Target, the carrier domain of phthioceranic/hydroxyphthioceranic acid synthase from Mycobacterium bovis: DEWPARLRQLVAEQVSLILRRTVDPDRPLPEYGLDSLGALELRTRIETETGIRLAPKNVSATVRGLADHLYEQLAPDDAPAAALSSQ

Starting nanobody (VHH), numbered sequentially along the chain: EVQLQASGGGFVQPGGSLRLSCAASGATSGLNVAGWFRQAPGKEREFVSAILLAGFDLHYYADSVKGRFTISRDNSKNTVYLQMNSLRAEDTATYYCAWLRRTRYSGDLAYWGQGTQVTVSS

Computed backbone of the complex, before any changes:
């Protein structure tokens, strides 16, 4: 499944631009010193790249957790057509 | 209000190609995913392909079309395309485009085109 891996790559790239280092995808970002300014920058970058507005708590997660959250928001769902035809 | 105009359908022999277009007009701000669905008579509508409209290049295909169909976008024209190669009889369907706001609450908002007929027949 290609989509989850690509989202993890996107998140990792944005995080490394902010923190200037590679991070363990399973270690919480605040443990690397991501402060509130860095968190705002990360949320802004992700919104630019995906169109998804993140809550502040989303960037207290790991790279993997954030990418999984984005996948849940973005991935097509095989849900019934009624969910896809609103408004 | 968003209006979608789908076009590019037609009749083609097996192994042939068609390119579908879906042009959006109106207030498209906030819509971040576009996609193609299809429905054959007597069958449920099924997912074909989707593409992220934001900065990151992300796209997805149903297994039945992977390797044969290619989705793309031209954001300057608010248009999404589906290049369909190596067409088969089972690809015969009405193809619908949709433009979606995928947010924290999946499926919140969707706009649908009227559909364009694709017929693959020897």
């Amino acid at each position: 499944d290609e989509w989850p891996a690509r989202l993890r790559q996107l998140v990792a790239e944005q995080v490394s631009l902010i923190l200037r280092r590679t991070v363990d995808p399973d270690r919480p970002l605040p443990e690397y010193g991501l402060d509130s300014l860095g968190a705002l920058e990360l949320r802004t970058r992700i919104e630019t790249e995906t169109g998804i507005r993140l809550a502040p708590k989303n960037v207290s997660a790991t790279v993997r957790g954030l990418a999984d959250h984005l996948y849940e928001q973005l991935a097509p769902d095989d849900a019934p057509a009624a969910a896809l035809s609103s408004q | 209000e968003v209006q979608l105009q789908a076009s590019g359908g037609g009749f083609v022999q097996p192994g042939g190609s068609l390119r579908l277009s879906c042009a959006a007009s109106g207030a498209t701000s906030g819509l971040n995913v576009a996609g193609w669905f299809r429905q054959a008579p007597g069958k449920e509508r099924e997912f074909v392909s989707a593409i992220l409209l934001a900065g990151f290049d992300l796209h997805y295909y149903a297994d039945s079309v992977k390797g044969r169909f290619t989705i793309s976008r031209d954001n300057s024209k608010n248009t999404v395309y589906l290049q369909m190669n190596s067409l088969r009889a089972e690809d015969t369907a009405t193809y619908y485009c949709a433009w979606l706001r995928r947010t924290r609450y999946s499926g919140d908002l969707a706009y649908w085109g009227q559909g364009t007929q694709v017929t693959v027949s020897s």

All structures and outcomes here are computed predictions, untested by experiment.

## Variant 1: position 105

The binder receives phenylalanine in place of Tyr105, a CDR3 residue with no consistent target contact. Predicted affinity is about the same, so the starting design remains the reference. Phe105 grazes target Gln73, the pose shifts, and binder Leu58 loses its contact with target Arg6. The tyrosine hydroxyl appears to contribute little.

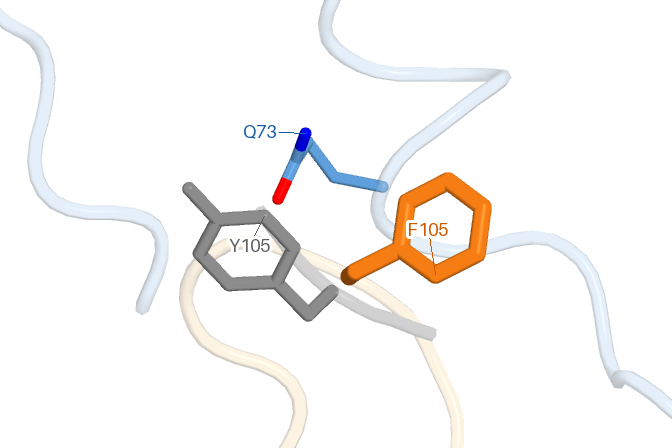
Phenylalanine (orange) in place of binder Tyr105 (gray), with target Gln73 in blue. Here and below, any dashes link polar atoms that lie close in one sampled model; the discussion ignores those that don't recur across predictions.

## Variant 2: positions 55, 58 and 102

Three swaps come together: asparagine in place of Gly55 and methionine in place of Leu58 in CDR2, and lysine in place of Arg102 in CDR3. Gly55 makes backbone hydrogen bonds with target Thr48 and Glu49, and Leu58 rests against target Trp3, Arg6 and Leu7. Arg102 contacts target Leu74 and hydrogen-bonds to the backbone of target Ala75.

This variant is a better predicted binder and becomes the reference. In a shifted pose, Asn55 lies against target Glu49 and keeps that backbone bond, Met58 spans target Trp3, Leu7, Tyr71 and Leu74, and Lys102 preserves the arginine's contacts. Binder Phe56 and His59 gain contact with target Trp3, although Phe56 loses part of its interaction with Glu49. Flexible methionine may fit the hydrophobic surface better than branched leucine, but no single swap can be credited.

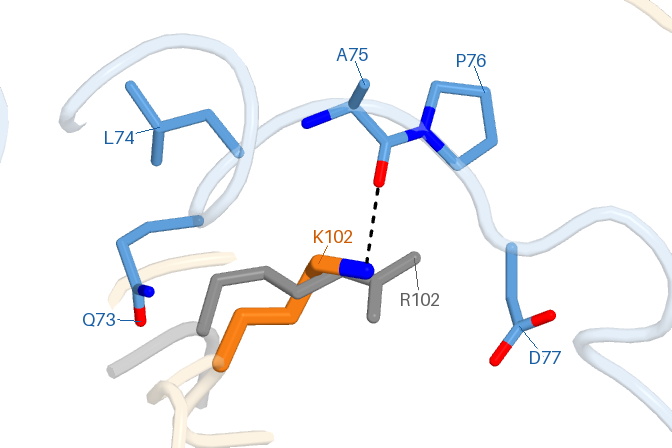
Lysine in place of binder Arg102, beside target residues Gln73 to Asp77.

## Variant 3: position 106

Here CDR3 has glycine in place of Ser106, which makes no lasting contact with the target. Predicted affinity is much lower, and the binder cannot be placed reliably. The contacts do not explain this, though glycine may make the loop too flexible.

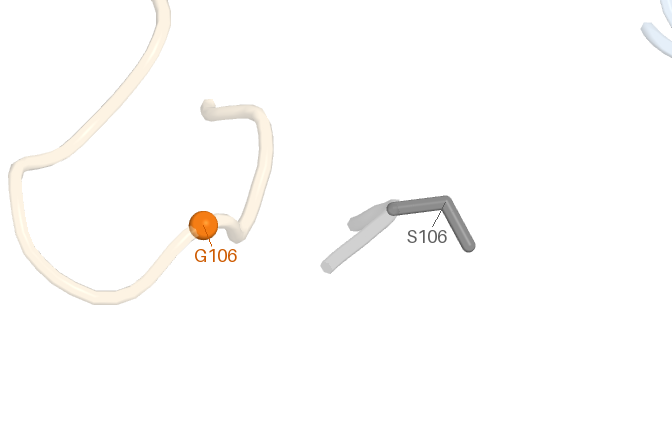
Glycine in place of binder Ser106, with the variant overlaid on the reference pose.

## Variant 4: position 55

The swap is phenylalanine in place of Asn55, which lies against target Glu49 and bonds to its backbone. It is predicted to diminish binding sharply. No dependable pose emerges, perhaps because a bulky ring cannot fit where the two backbones meet.

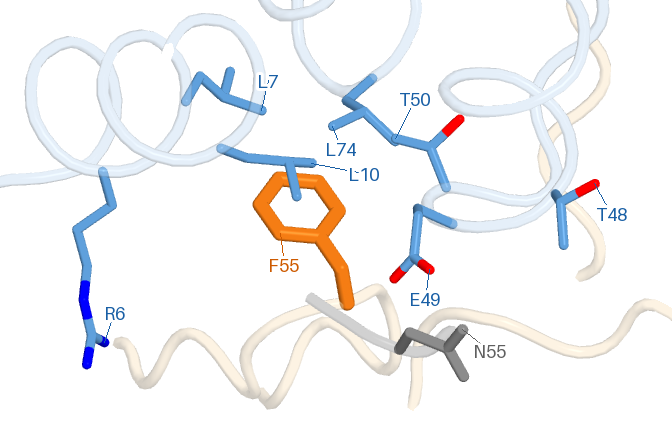
Phenylalanine in place of binder Asn55, with target residues including Thr48, Glu49 and Thr50.

## Variant 5: position 56

This variant carries tyrosine in place of Phe56, a CDR2 residue that nestles against target Trp3, Arg6, Leu7 and Leu10 and shares a backbone hydrogen bond with target Glu49. It is a far poorer predicted binder, with no well-defined pose. The added hydroxyl probably crowds this largely hydrophobic site or is buried without a hydrogen-bond partner.

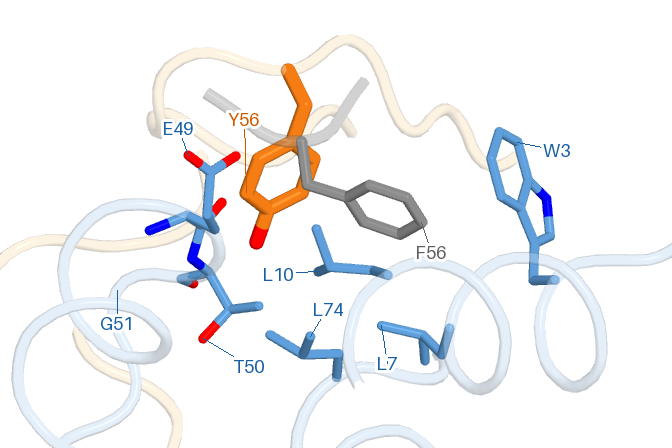
Tyrosine in place of binder Phe56, overlaid on the reference pose near target Trp3, Leu7, Leu10 and Glu49.

## Variant 6: position 57

CDR2 takes leucine in place of Asp57, which only brushes target Trp3. Predicted affinity is lower. The binder adopts a different pose, with Leu57 just reaching target Thr50 and Glu49. The aspartate's marginal contact does not account for the loss, so it may instead help shape the loop.

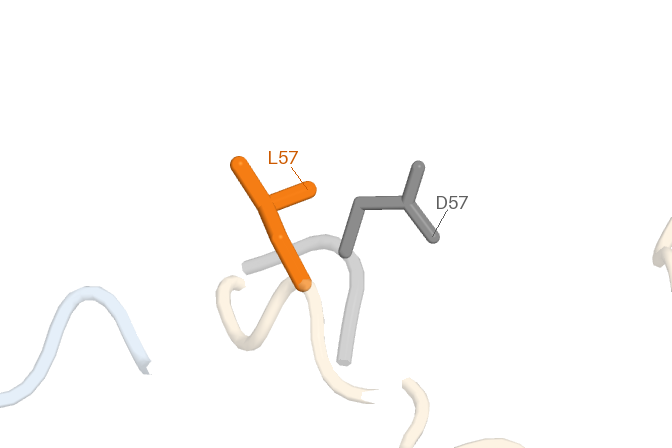
Leucine in place of binder Asp57, with the reference binder overlaid on the new pose.

## Variant 7: positions 55, 100 and 107

The swaps are tryptophan in place of Asn55 and, in CDR3, phenylalanine in place of Leu100 and arginine in place of Gly107. Asn55 engages target Glu49, Leu100 touches target Leu84, and Gly107 has no regular partner. Together they are predicted to diminish binding greatly, leaving the pose uncertain. Tryptophan may clash as phenylalanine seems to at position 55, but the three effects cannot be separated.

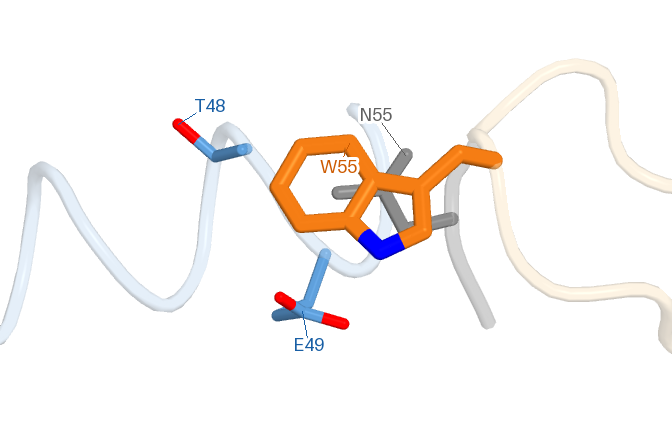
Tryptophan in place of binder Asn55, overlaid on the reference pose beside target Thr48 and Glu49.

## Variant 8: position 54

The binder has isoleucine in place of Ala54, a CDR2 residue that sits against target Thr50. Predicted affinity is far lower, and no reliable complex is obtained. The space beside Thr50 probably admits a methyl group but not a larger, branched side chain.

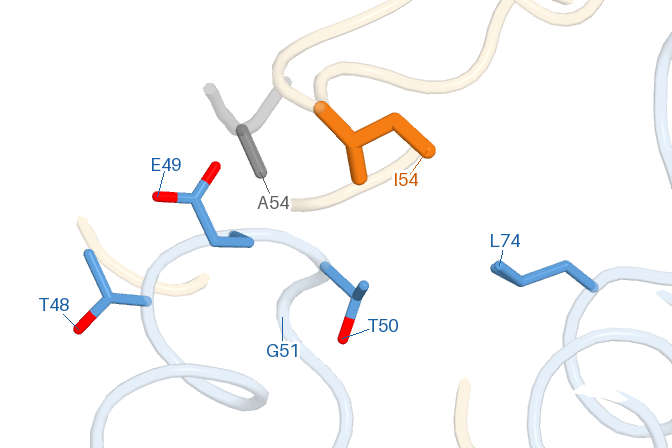
Isoleucine in place of binder Ala54, with target Thr48 to Gly51 and Leu74.

## Variant 9: position 33

CDR1 receives tryptophan in place of Val33, which has no persistent target contact. The result is a much better predicted binder and the new reference. Trp33 only skims target Leu74, and as the pose shifts, binder Leu52, Met58 and Tyr60 lose contact with target Thr50, Leu7 and Ala75, respectively. These contacts do not explain so large a gain, although the indole may brace the neighboring binder loops.

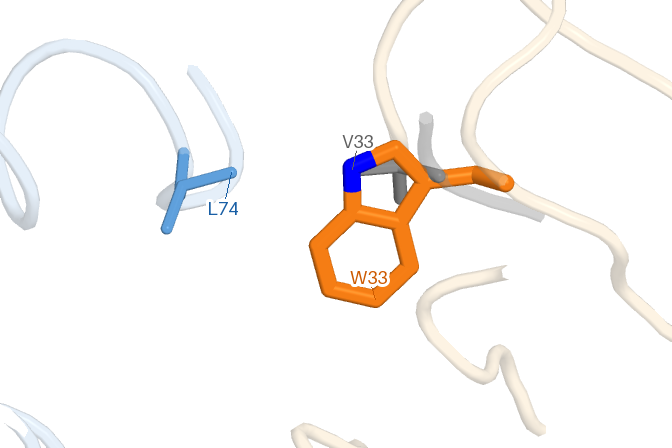
Tryptophan in place of binder Val33, near target Leu74.

## Variant 10: position 56

This swap puts histidine in place of Phe56, whose ring lies among target Trp3, Arg6, Leu7 and Leu10. It is predicted to diminish binding severely, and the pose becomes indeterminate. As with tyrosine, a more polar ring seems ill suited to this patch.

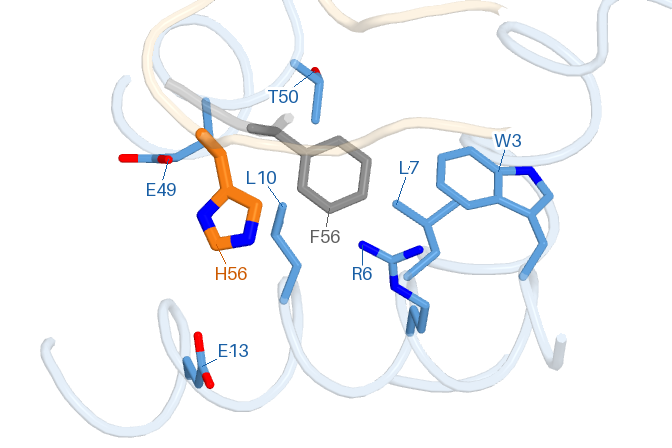
Histidine in place of binder Phe56, with target residues including Trp3, Arg6, Leu7 and Leu10.

## Variant 11: positions 32, 56 and 103

The variant combines isoleucine in place of Asn32, serine in place of Phe56 and proline in place of Thr103. In the reference, Asn32 in CDR1 has no stable contact, Phe56 occupies the patch around target Leu7, and Thr103 in CDR3 meets target Pro76. Predicted affinity is much lower, with no trustworthy pose. Losing the phenyl ring is a plausible cause given the other swaps at position 56, though the remaining changes may contribute.

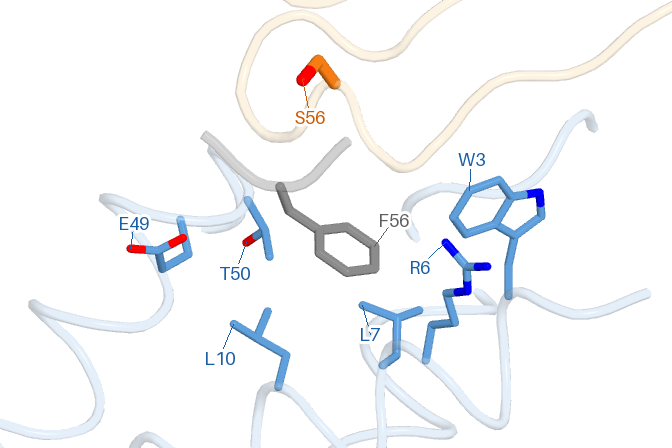
Serine in place of binder Phe56, overlaid on the reference pose near target Trp3, Arg6, Leu7 and Leu10.

## Variant 12: position 104

CDR3 carries tyrosine in place of Arg104, which lightly touches target Asp77 and Asp78. Predicted affinity is essentially unchanged, and the reference stands. The pose shifts and Tyr104 finds no consistent partner, suggesting that the arginine's charge adds little despite the nearby aspartates.

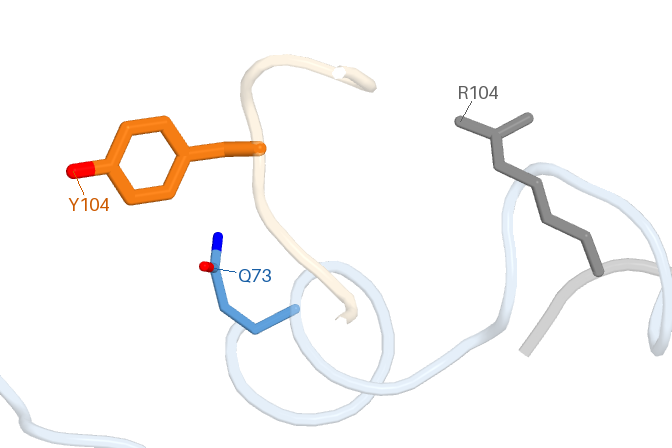
Tyrosine in place of binder Arg104, with target Gln73 and the reference binder overlaid on the new pose.

## Variant 13: positions 33, 59 and 106

The swaps are tyrosine in place of Trp33, phenylalanine in place of His59 and glycine in place of Ser106. Trp33 skims target Leu74, His59 in CDR2 lies against target Trp3 and hydrogen-bonds to it through its own backbone, and Ser106 has no regular contact. This is a far poorer predicted binder whose placement is unresolved. Glycine at 106 was damaging alone in an earlier reference and might suffice here, so the other swaps cannot be judged.

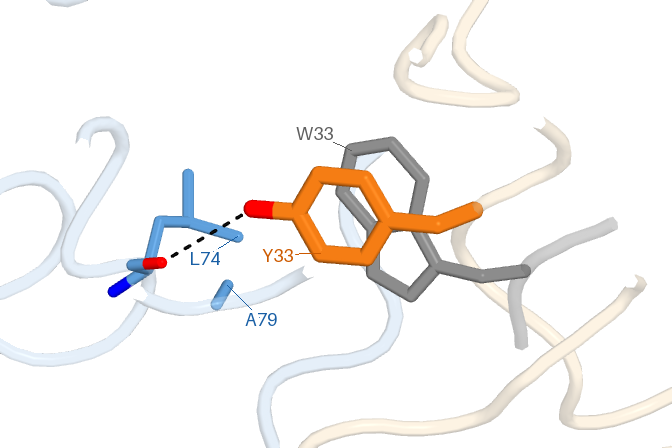
Tyrosine in place of binder Trp33, with target Leu74 and Ala79.

## Variant 14: position 105

The binder takes proline in place of Tyr105, which in the current reference rests on target Asp78. It is a comparable predicted binder, and the swap is not kept. Pro105 makes no sustained contact, while binder Phe37 gains one with target Leu84. An aromatic ring at 105 appears dispensable in this setting.

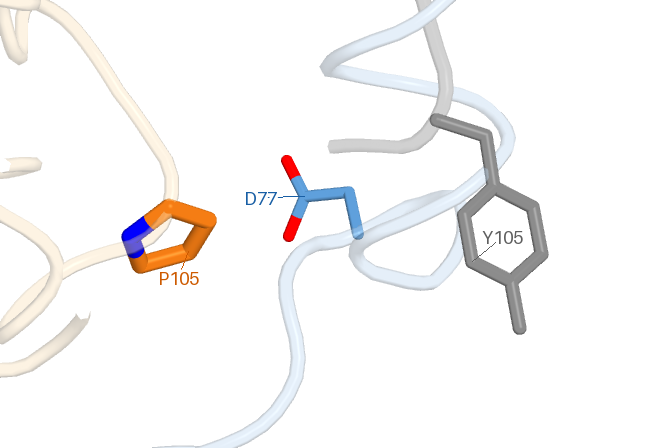
Proline in place of binder Tyr105, with target Asp77 and the reference binder overlaid on the new pose.

## Variant 15: position 58

CDR2 has glycine in place of Met58, which bridges target Trp3, Tyr71 and Leu74. Predicted affinity is far lower. In the shifted pose, Gly58 scarcely reaches Trp3, and binder His59 loses both its packing and its hydrogen bond there. New contacts from binder Trp33, Phe37 and Asp57 to target Trp3, Leu84 and Arg6, respectively, do not compensate. Removing the side chain probably leaves a hydrophobic gap and loosens the loop.

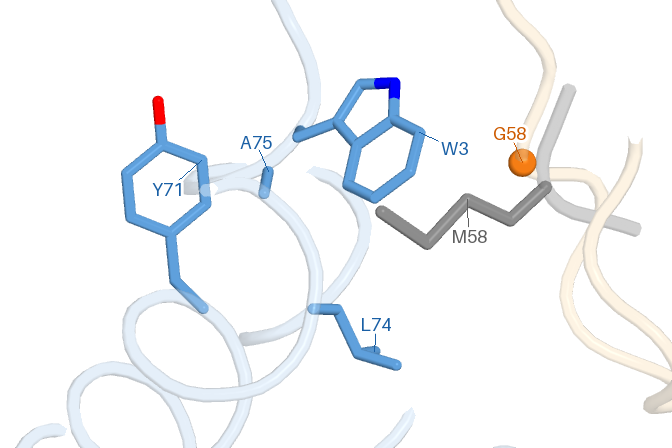
Glycine in place of binder Met58, with target Trp3, Tyr71, Leu74 and Ala75.

## Variant 16: position 104

This variant has isoleucine in place of Arg104, which makes only glancing contact with target Asp77 and Asp78. The swap is predicted to boost binding and is kept. Ile104 sits against target Pro76, and its backbone hydrogen-bonds to Asp78. Binder Lys102 gains a backbone bond with Asp77, and binder Thr103 meets Asp78. Unlike arginine or tyrosine, isoleucine is β-branched, which may favor an extended CDR3 backbone that pairs with this target loop.

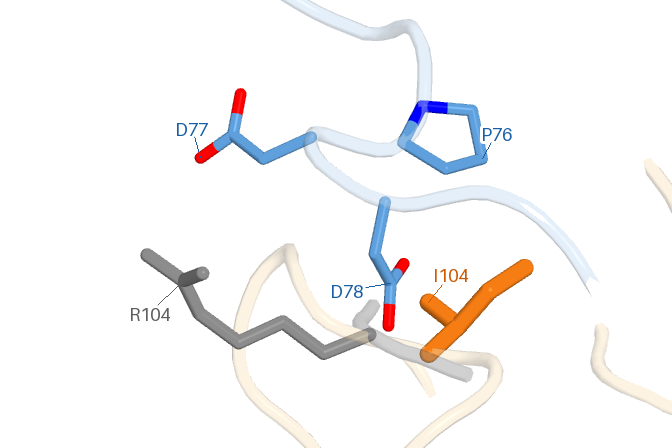
Isoleucine in place of binder Arg104, with target Pro76, Asp77 and Asp78.

## Final design and preferences of the target

The best design overall is variant 16: EVQLQASGGGFVQPGGSLRLSCAASGATSGLNWAGWFRQAPGKEREFVSAILLANFDMHYYADSVKGRFTISRDNSKNTVYLQMNSLRAEDTATYYCAWLRKTIYSGDLAYWGQGTQVTVSS

It carries Trp33, Asn55, Met58, Lys102 and Ile104, and is a far better predicted binder than the starting nanobody, with a confidently modelled interface.

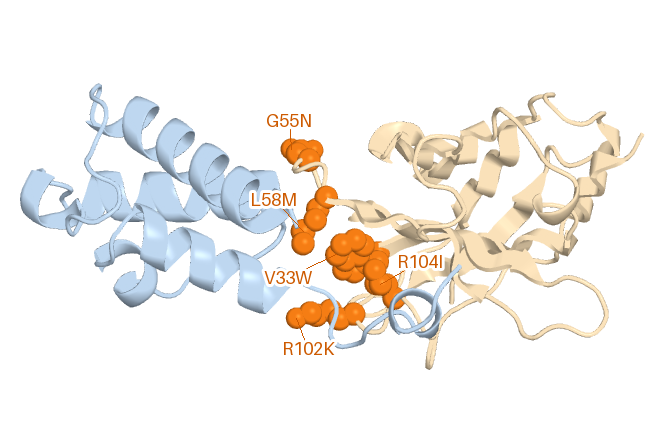
The final complex, with the target in pale blue, the binder in pale orange and side chains that differ from the start as orange spheres.

The predictions favor a hydrophobic CDR2 core against the target's helices. Binder position 56 prefers phenylalanine against target Trp3, Arg6, Leu7 and Leu10, and position 58 suits a sizeable nonpolar side chain such as methionine, reaching target Trp3, Tyr71 and Leu74. Binder His59 and Tyr60 also flank Trp3. Compact residues, alanine at 54 and asparagine at 55, appear to let CDR2 pair with the backbone of target Glu49. Tryptophan is strongly favored at binder position 33 and contacts target Pro76 in the final model, although the source of its benefit is uncertain.

Binder residues 102 to 106 follow the target loop from Ala75 to Pro80, with isoleucine favored at 104, Lys102 forming a salt bridge to target Asp77 and Ser106 hydrogen-bonding to target Asp78. Position 105 tolerates change in earlier references, but is untested with its more extensive final contacts. The predictions disfavor bulk at binder positions 54 and 55, polar rings at 56, leucine at 57, and glycine at 58 or 106.